# Reading a Minibinder Interface on a Sulfurtransferase

An isoleucine sits in a small hydrophobic patch on our target, a sulfurtransferase from Poribacteria bacterium, with glutamates and aspartates spread across the surrounding surface. What should a 93-residue minibinder offer such a site?

Target sequence: MLYFLKTRFGGQLRQNPFKSNQQVSTLWRKTMPLKTLAELVAEAKANVGHISTDELTETEESVIIIDVRDEPDYDEEHLPNAVSLPRGYLELDIDEIVSDAETHIVTYCGGGTRATLSAHTLKNMGYENVSVLTGGFRGWKAEGLPTEASEE

Starting binder: SRRRRHDILDQQGRQILAAKAKFMLIIRKRKKGDPDADKSSRELHRILERNIAEVEALLEEFKDSEDKEFLKKLRKNLKAFKELLEELEKLNQ

Predicted structure:
């Protein structure tokens, strides 16, 4: 019965008489984890919808496409019919353009990080149908899909 | 073809939704005193003019079509674009 190989020291493994309490406390505080960007994005991804380029181009449902990049990037080139609403203004302005919780909102940025965080914020505000465009603007361009630009 | 007419109406629906959203954001920029409001207004004006011209061309192309529901929807969409343009022009005085 290997179970009874519980050794002579069975309960006496915790002897830690060395460091000053102040040094140990300081060390543990310095190693308290901050949440990383990857952890934040993973949490957001679990709570939002996702839509591929094929699904977006083929859907018959009316969608509002929101470009959450900075406005100069939108001006240079963006998805057809996209509306510029940069990440920093999203919560301030979204209710001016979407008042119905059931409206399908699609967010995108360059690759997906800002759009995923944006979509999660909109879900937390009560928007029920929010999706992130997979691959973002770079994925859209890589597939050779059409784009628009702002005119001066 | 029937598929082409369907695709036209779907595209116009997206264009109308985007134009309405852009119009509301222009109003917000003006309330904030944002100097980019005028640029955004000029861009939306050009978009609406292009959309109107496109629908007018489609109405001419399909003027003899037996698909009366399609023609009715085109006219409804044309009206929506024209009303937005009129509202935008009122903002610009």
């Amino acid at each position: 019965m290997l179970y009874f190989l519980k050794t002579r020291f069975g309960g006496q493994l915790r002897q830690n008489p060395f460091k000053s309490n102040q040094q140990v406390s300081t060390l543990w505080r310095k190693t308290m984890p901050l949440k990383t960007l990857a952890e934040l994005v993973a949490e957001a991804k679990a709570n939002v919808g996702h839509i591929s380029t094929d699904e977006l181009t083929e859907t018959e449902e009316s969608v509002i496409i929101i470009d959450v990049r900075d406005e100069p990037d939108y001006d240079e080139e963006h998805l057809p019919n996209a509306v510029s609403l940069p990440r920093g203004y999203l919560e301030l302005d979204i209710d001016e353009i979407v008042s119905d919780a059931e409206t399908h909102i699609v967010t995108y940025c360059g690759g997906g990080t800002r759009a995923t965080l944006s979509a999660h914020t909109l879900k937390n505000m009560g928007y029920e149908n929010v999706s992130v465009l997979t691959g973002g603007f770079r994925g859209w361009k890589a597939e050779g899909l059409p784009t628009e630009a702002s005119e001066e | 073809s029937r598929r082409r007419r369907h695709d036209i109406l779907d595209q116009q629906g997206r264009q109308i939704l985007a134009a309405k959203a852009k119009f509301m954001l222009i109003i917000r920029k003006r309330k904030k005193g944002d100097p980019d409001a005028d640029k955004s207004s000029r861009e939306l004006h050009r978009i609406l003019e292009r959309n109107i011209a496109e629908v007018e061309a489609l109405l001419e192309e399909f003027k003899d079509s037996e698909d009366k529901e399609f023609l009715k929807k085109l006219r409804k969409n044309l009206k929506a674009f024209k009303e937005l343009l009129e509202e935008l022009e009122k903002l610009n005085q």

That isoleucine is target I97, and the binder's first helix lies across it, while the second helix reaches toward the target's C-terminal tail. All structures and binding effects here are computed, not measured, so they may be mistaken. Every edit is made in the binder, and each variant is compared with the working design, the best one so far.

## K to L at position 22

Binder K22 hydrogen-bonds to target Y74 and rests against target V83. Can leucine stand in for it?

This variant is expected to be a much weaker binder, and we leave it behind. It has no reliable modelled pose, but the likely cost is the lysine's amino group, since leucine can neither donate a side-chain hydrogen bond nor complement an acidic surface.

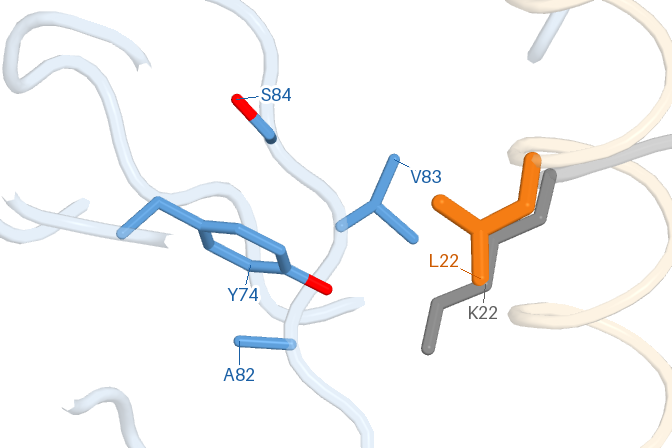
K to L at position 22, with the old side chain in gray, the new one in orange, and target Y74, A82, V83 and S84 in blue. Only one of the repeated predictions is pictured each time, with dashes for its possible hydrogen bonds; a bond that most other predictions lack is treated as absent in the text.

## K to H at position 39

On the second helix, binder K39 forms a salt bridge with target D75. What happens with histidine there?

We expect a weaker binder, so lysine stays. The variant cannot be placed with confidence. Histidine is shorter and mostly uncharged at neutral pH, which probably makes it a poor partner for the aspartate.

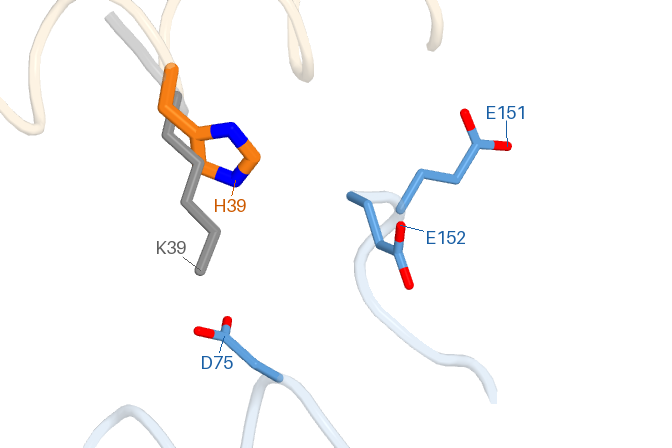
K to H at position 39, beside target D75, E151 and E152.

## A to V at position 21

Binder A21 nestles against target V83 and I97. Does this hydrophobic patch suit a valine?

A much weaker binder is expected, and the working design keeps alanine. No dependable pose emerges. Valine branches close to the backbone and may be awkward in this snug helical position, though that is only a tentative reading.

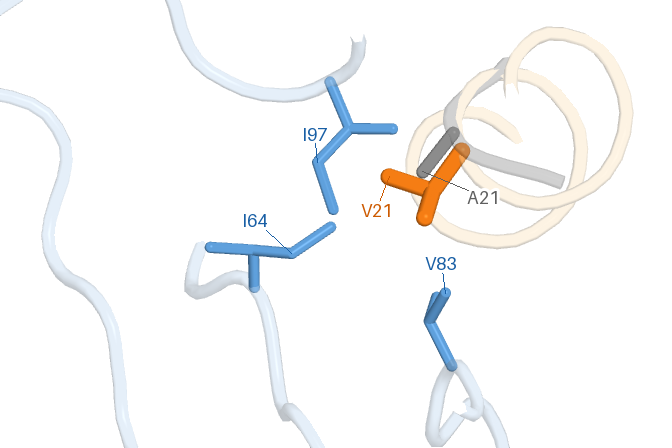
A to V at position 21, laid onto the earlier design's pose, with target I64, V83 and I97.

## D to R at position 36

Binder D36 lies near target E71, and both are negative. What follows from swapping in arginine?

The variant is expected to be a stronger binder and becomes the working design. R36 lies against target E71 and forms a salt bridge with it, so the gain plausibly comes from turning repulsion into attraction.

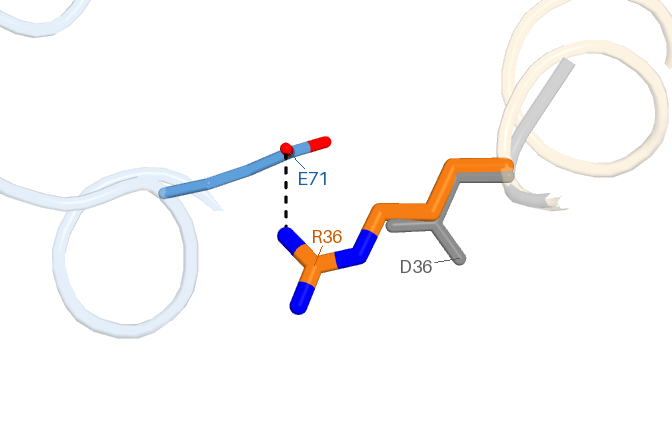
D to R at position 36, next to target E71.

## H to R at position 6 and A to V at position 21

Binder H6 leans on target E60, while A21 still meets target V83 and I97. How do arginine and valine fare together?

They are expected to give about as strong a binder, and neither is kept. R6 only grazes target E60, while V21 now fits against target I64, V83 and I97. So valine is not simply too big here. Both R6 and R36 are new since it was first tried, and the contacts do not explain the difference.

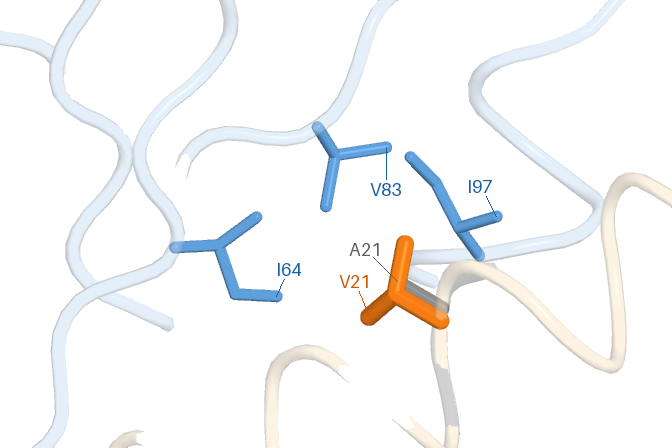
A to V at position 21, among target I64, V83 and I97.

## A to Y at position 18 and R to N at position 46

Binder A18 touches target N81, and binder R46 lies along target E151 in a salt bridge. What if the first grows a ring and the second loses its charge?

The pair is expected to make a much weaker binder and is dropped. Its pose is uncertain. Tyrosine may crowd a close approach, and asparagine cannot keep the salt bridge, but we cannot divide the blame.

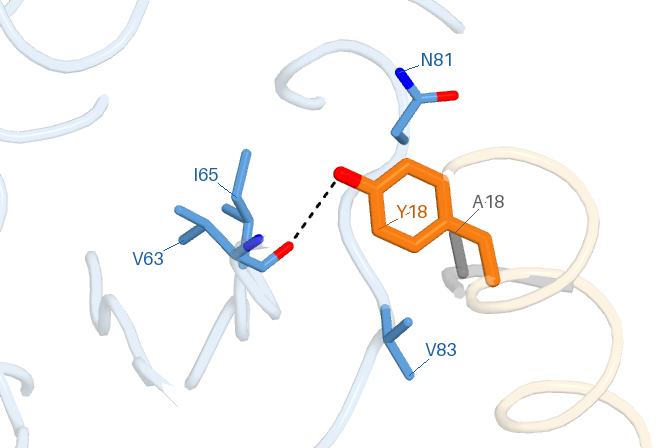
A to Y at position 18, with target V63, I65, N81 and V83.

## R to N at position 28 and E to T at position 43

Binder R28 pairs with target D93 and E96 and hydrogen-bonds to the backbone of target L92. Binder E43 hydrogen-bonds to target S150, near the like-charged target D75. Can shorter, neutral residues do these jobs?

Again we expect a much weaker binder, and neither edit survives. With no trustworthy pose to inspect, we can suspect the loss of R28's polar network, although threonine, a poor helix former, may contribute.

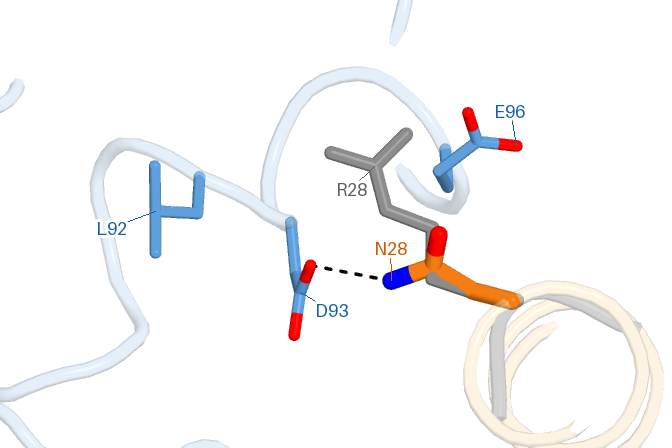
R to N at position 28, facing target L92, D93 and E96.

## E to N at position 43

Now consider E43 alone, bonded to target S150 and close to target D75. What does asparagine do?

It is expected to give a stronger binder, and we carry it forward. N43 keeps the hydrogen bond and packing with target S150, and binder R28 gains a salt bridge to target D95. The amide seems to preserve a useful polar contact while shedding an unfavorable charge.

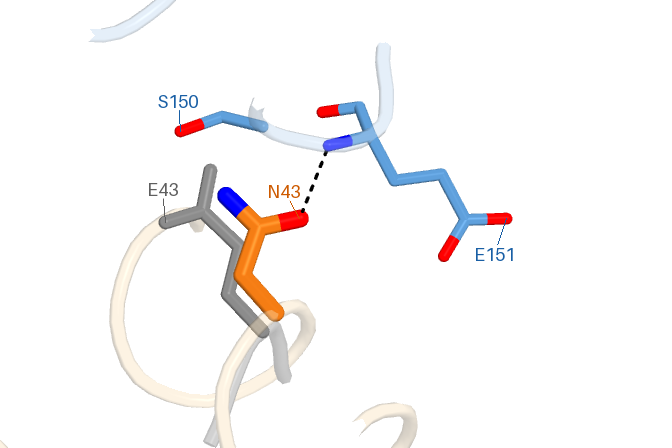
E to N at position 43, near target S150 and E151.

## A to I at position 18

Binder A18 still sits against target N81. How does isoleucine compare, with nothing else changed?

This is expected to be a much weaker binder, so alanine remains. No convincing pose is found. Both bulky replacements tried here are consistent with there being little room between helix and target.

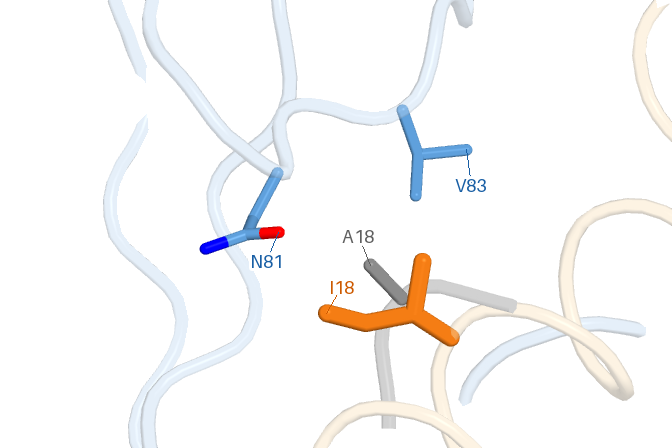
A to I at position 18, beside target N81 and V83.

## L to W at position 17

Binder L17 contacts I64 on a target strand. Would tryptophan's broad ring suit that hydrophobic neighbor?

The expectation is a much weaker binder, and we keep leucine. The placement is unresolved, but a rigid indole may not fit where the smaller, more adaptable leucine does.

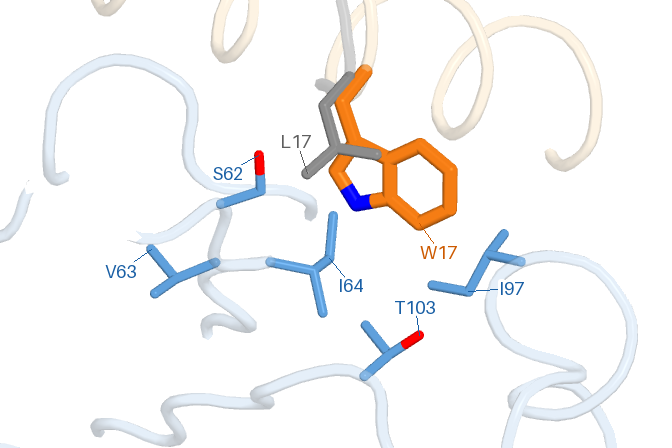
L to W at position 17, with target S62, V63, I64, I97 and T103.

## K to R at position 32

Binder K32 makes a salt bridge with target D93. Does it matter which positive residue sits here?

With arginine we expect a stronger binder, and the working design takes it on. R32 holds the bridge and also rests on target Y89, while binder L25 gains contact with target D93. Arginine's flat guanidinium group suits aromatic neighbors, which may explain its advantage at equal charge.

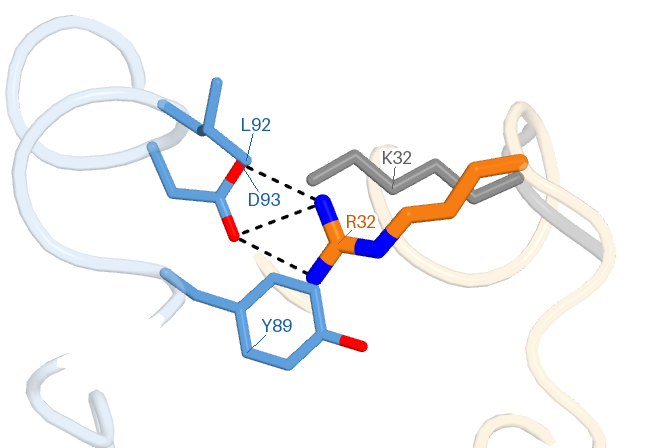
K to R at position 32, alongside target Y89, L92 and D93.

## R to H at position 32

Binder R32 now touches target Y89 and pairs with target D93. Could histidine's ring serve here?

The variant is expected to be a weaker binder, so arginine holds its place. H32 makes no lasting contact with the target, suggesting that this position needs the reach and charge that lysine and arginine share.

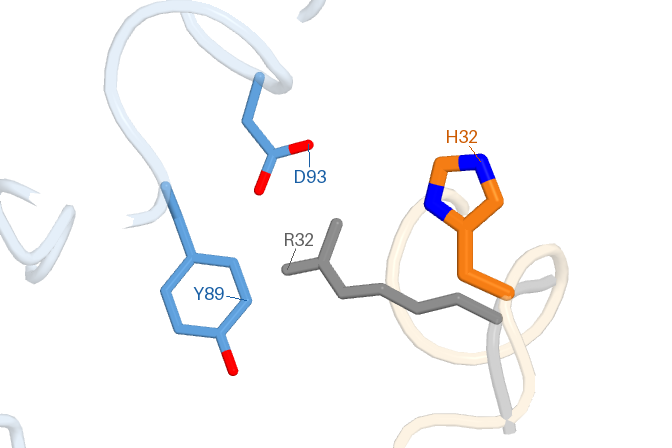
R to H at position 32, with target Y89 and D93.

## D to V at position 10 and K to Y at position 29

Binder D10 sits near the like-charged target E60, while binder K29 bridges to target E71. What is the balance when both charges go?

A stronger binder is expected, and both edits enter the working design. V10 settles against target E60, whereas Y29 merely brushes target S84 and D93. Binder R36 trades its bridge to target E71 for contact with target Y89, and binder A21 loses target V83. Relief of repulsion at position 10 may outweigh these losses, but neither edit is tested alone.

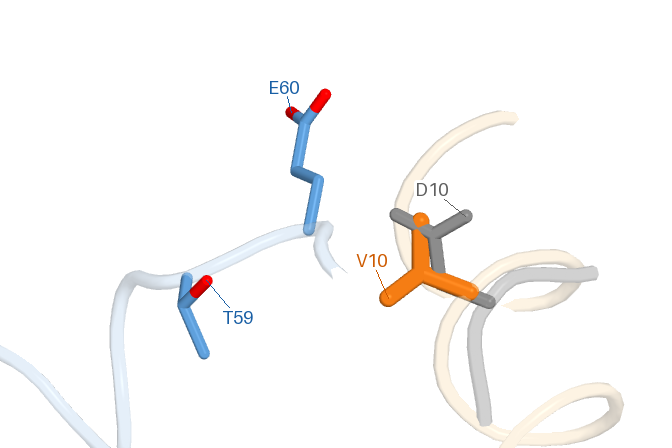
D to V at position 10, near target T59 and E60.

## R to S at position 14 and Y to K at position 29

Binder R14 hydrogen-bonds to the backbone of target L56 and T59, and binder Y29 hardly reaches target S84 and D93. What comes of a small serine and a restored lysine?

Together they are expected to make a stronger binder, and both are kept. S14 hydrogen-bonds to the backbone of target V63 and, through its own backbone, to target N81. K29 recovers its bridge to target E71.

Binder V10 adds contact with target E61 and a backbone hydrogen bond to target S62, and A21 regains target V83. Meanwhile, binder H6 loses a hydrogen bond to target E60, and L17 and A18 part from target I64 and N81. The helix seems to reseat itself, though the restored bridge could also account for the gain.

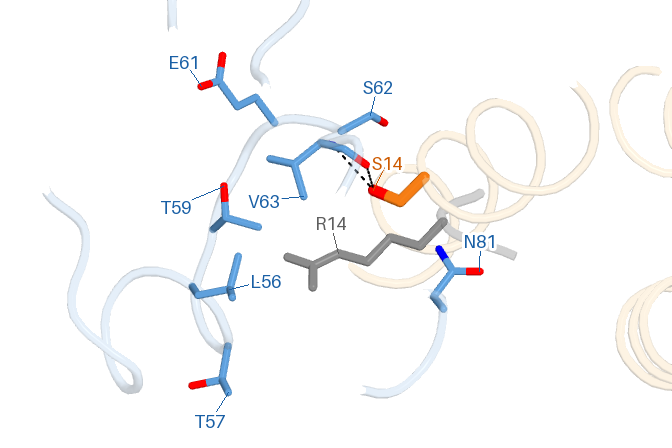
R to S at position 14, with target residues including L56, T59, V63 and N81.

## V to I at position 10 and R to Q at position 46

Binder V10 meets target E60, E61 and S62, and binder R46 holds target E151 by both side chain and backbone. How do isoleucine and glutamine compare?

We expect a weaker binder and keep neither. I10 reproduces valine's contacts, while Q46 retains only a hydrogen bond to target E151, and binder R42 lets go of the backbone of target E152. A looser hold on the acidic tail is the likelier cause.

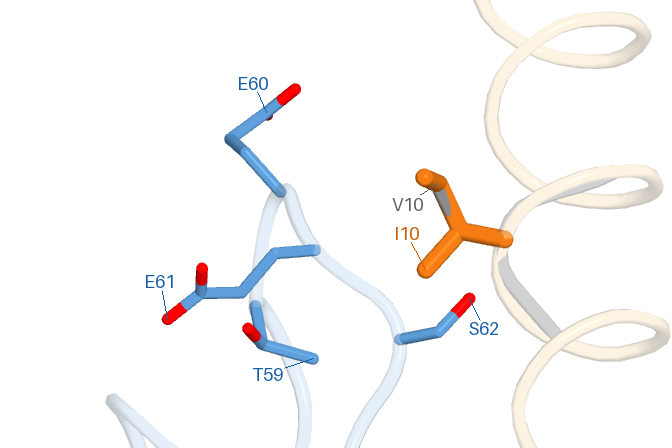
V to I at position 10, beside target T59, E60, E61 and S62.

## K to Q at position 29 and K to R at position 39

Binder K29 pairs with target E71, and binder K39 with target D75 and E152. What if one becomes neutral and the other arginine?

The result is expected to be a weaker binder, so both lysines stay. Q29 has no steady partner, although R39 bridges to target E71, D75 and E152. Binder S14 and R46 also lose hydrogen bonds involving backbone atoms. Perhaps one arginine shared among these acids cannot replace two separate positive charges.

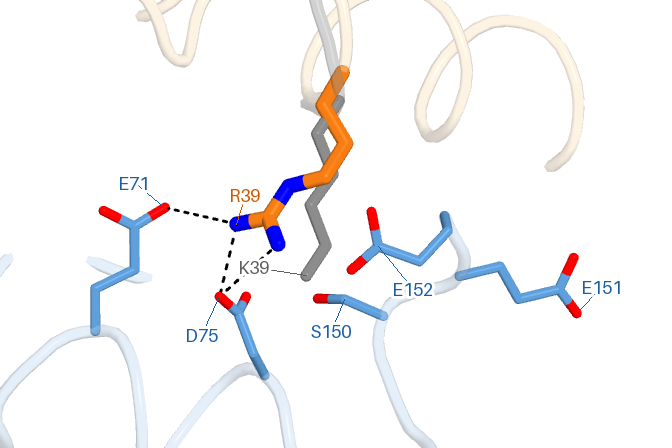
K to R at position 39, with target E71, D75, S150, E151 and E152.

## E to D at position 66

Binder E66 lies in a loop, without persistent target contact. Does shortening it matter?

The variant is expected to be about equally strong as a binder, and the working design stands. D66 likewise has no steady partner, and the unchanged charge probably explains the indifference, even though binder R46 loses its hydrogen bond to the backbone of target E151.

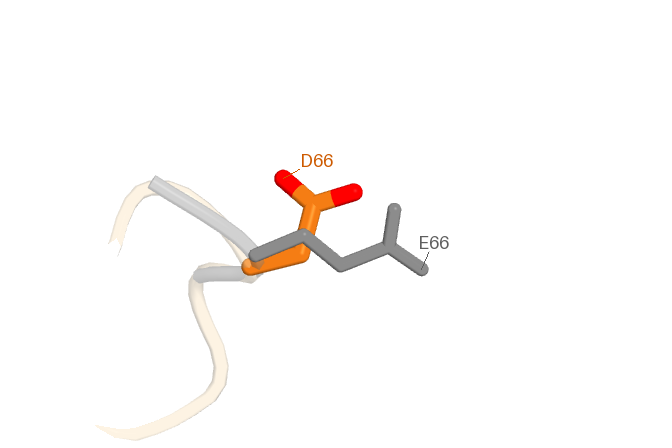
E to D at position 66, with no target residue near enough to draw.

## What does this target want?

The best design overall appears with R to S at position 14 and the return of K29. It also carries D to V at position 10, K to R at position 32, D to R at position 36 and E to N at position 43, and is expected to be a much stronger binder than the start.

Final binder: SRRRRHDILVQQGSQILAAKAKFMLIIRKRKRGDPRADKSSRNLHRILERNIAEVEALLEEFKDSEDKEFLKKLRKNLKAFKELLEELEKLNQ

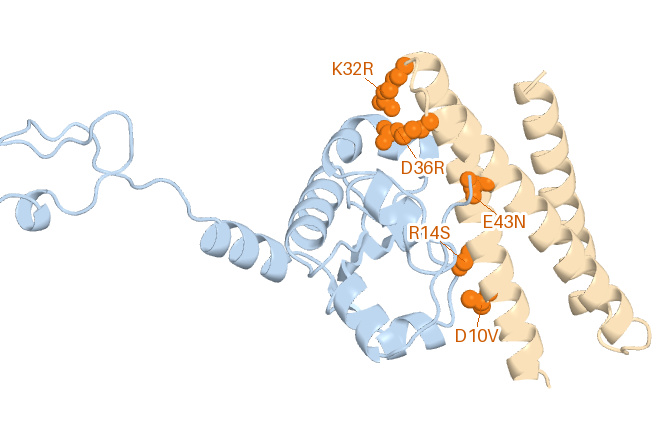
The final complex, with the target in pale blue, the binder in pale orange, and side chains that differ from the start as orange spheres.

The predictions favor long, positive side chains opposite the target's acids: binder R28 and R32 at target D93, K29 and R36 at target E71, K39 at target D75 and E152, and R46 at target E151. Arginine at position 32 also reaches target Y89. Neutral residues are favored over acids at binder positions 10 and 43, with valine at the first and asparagine at the second.

Along the first helix, they favor modest hydrophobic residues, with binder L17 by target S62 and V63, A21 by target V83 and I97, and L25 by target I97. Beside these belong lysine at 22, alanine at 18 and serine at 14, although the support for S14, like that for V10, comes only from paired edits. They argue against bulk at 17 and 18, against acids facing acids, and generally against replacing an engaged lysine or arginine with something shorter and neutral.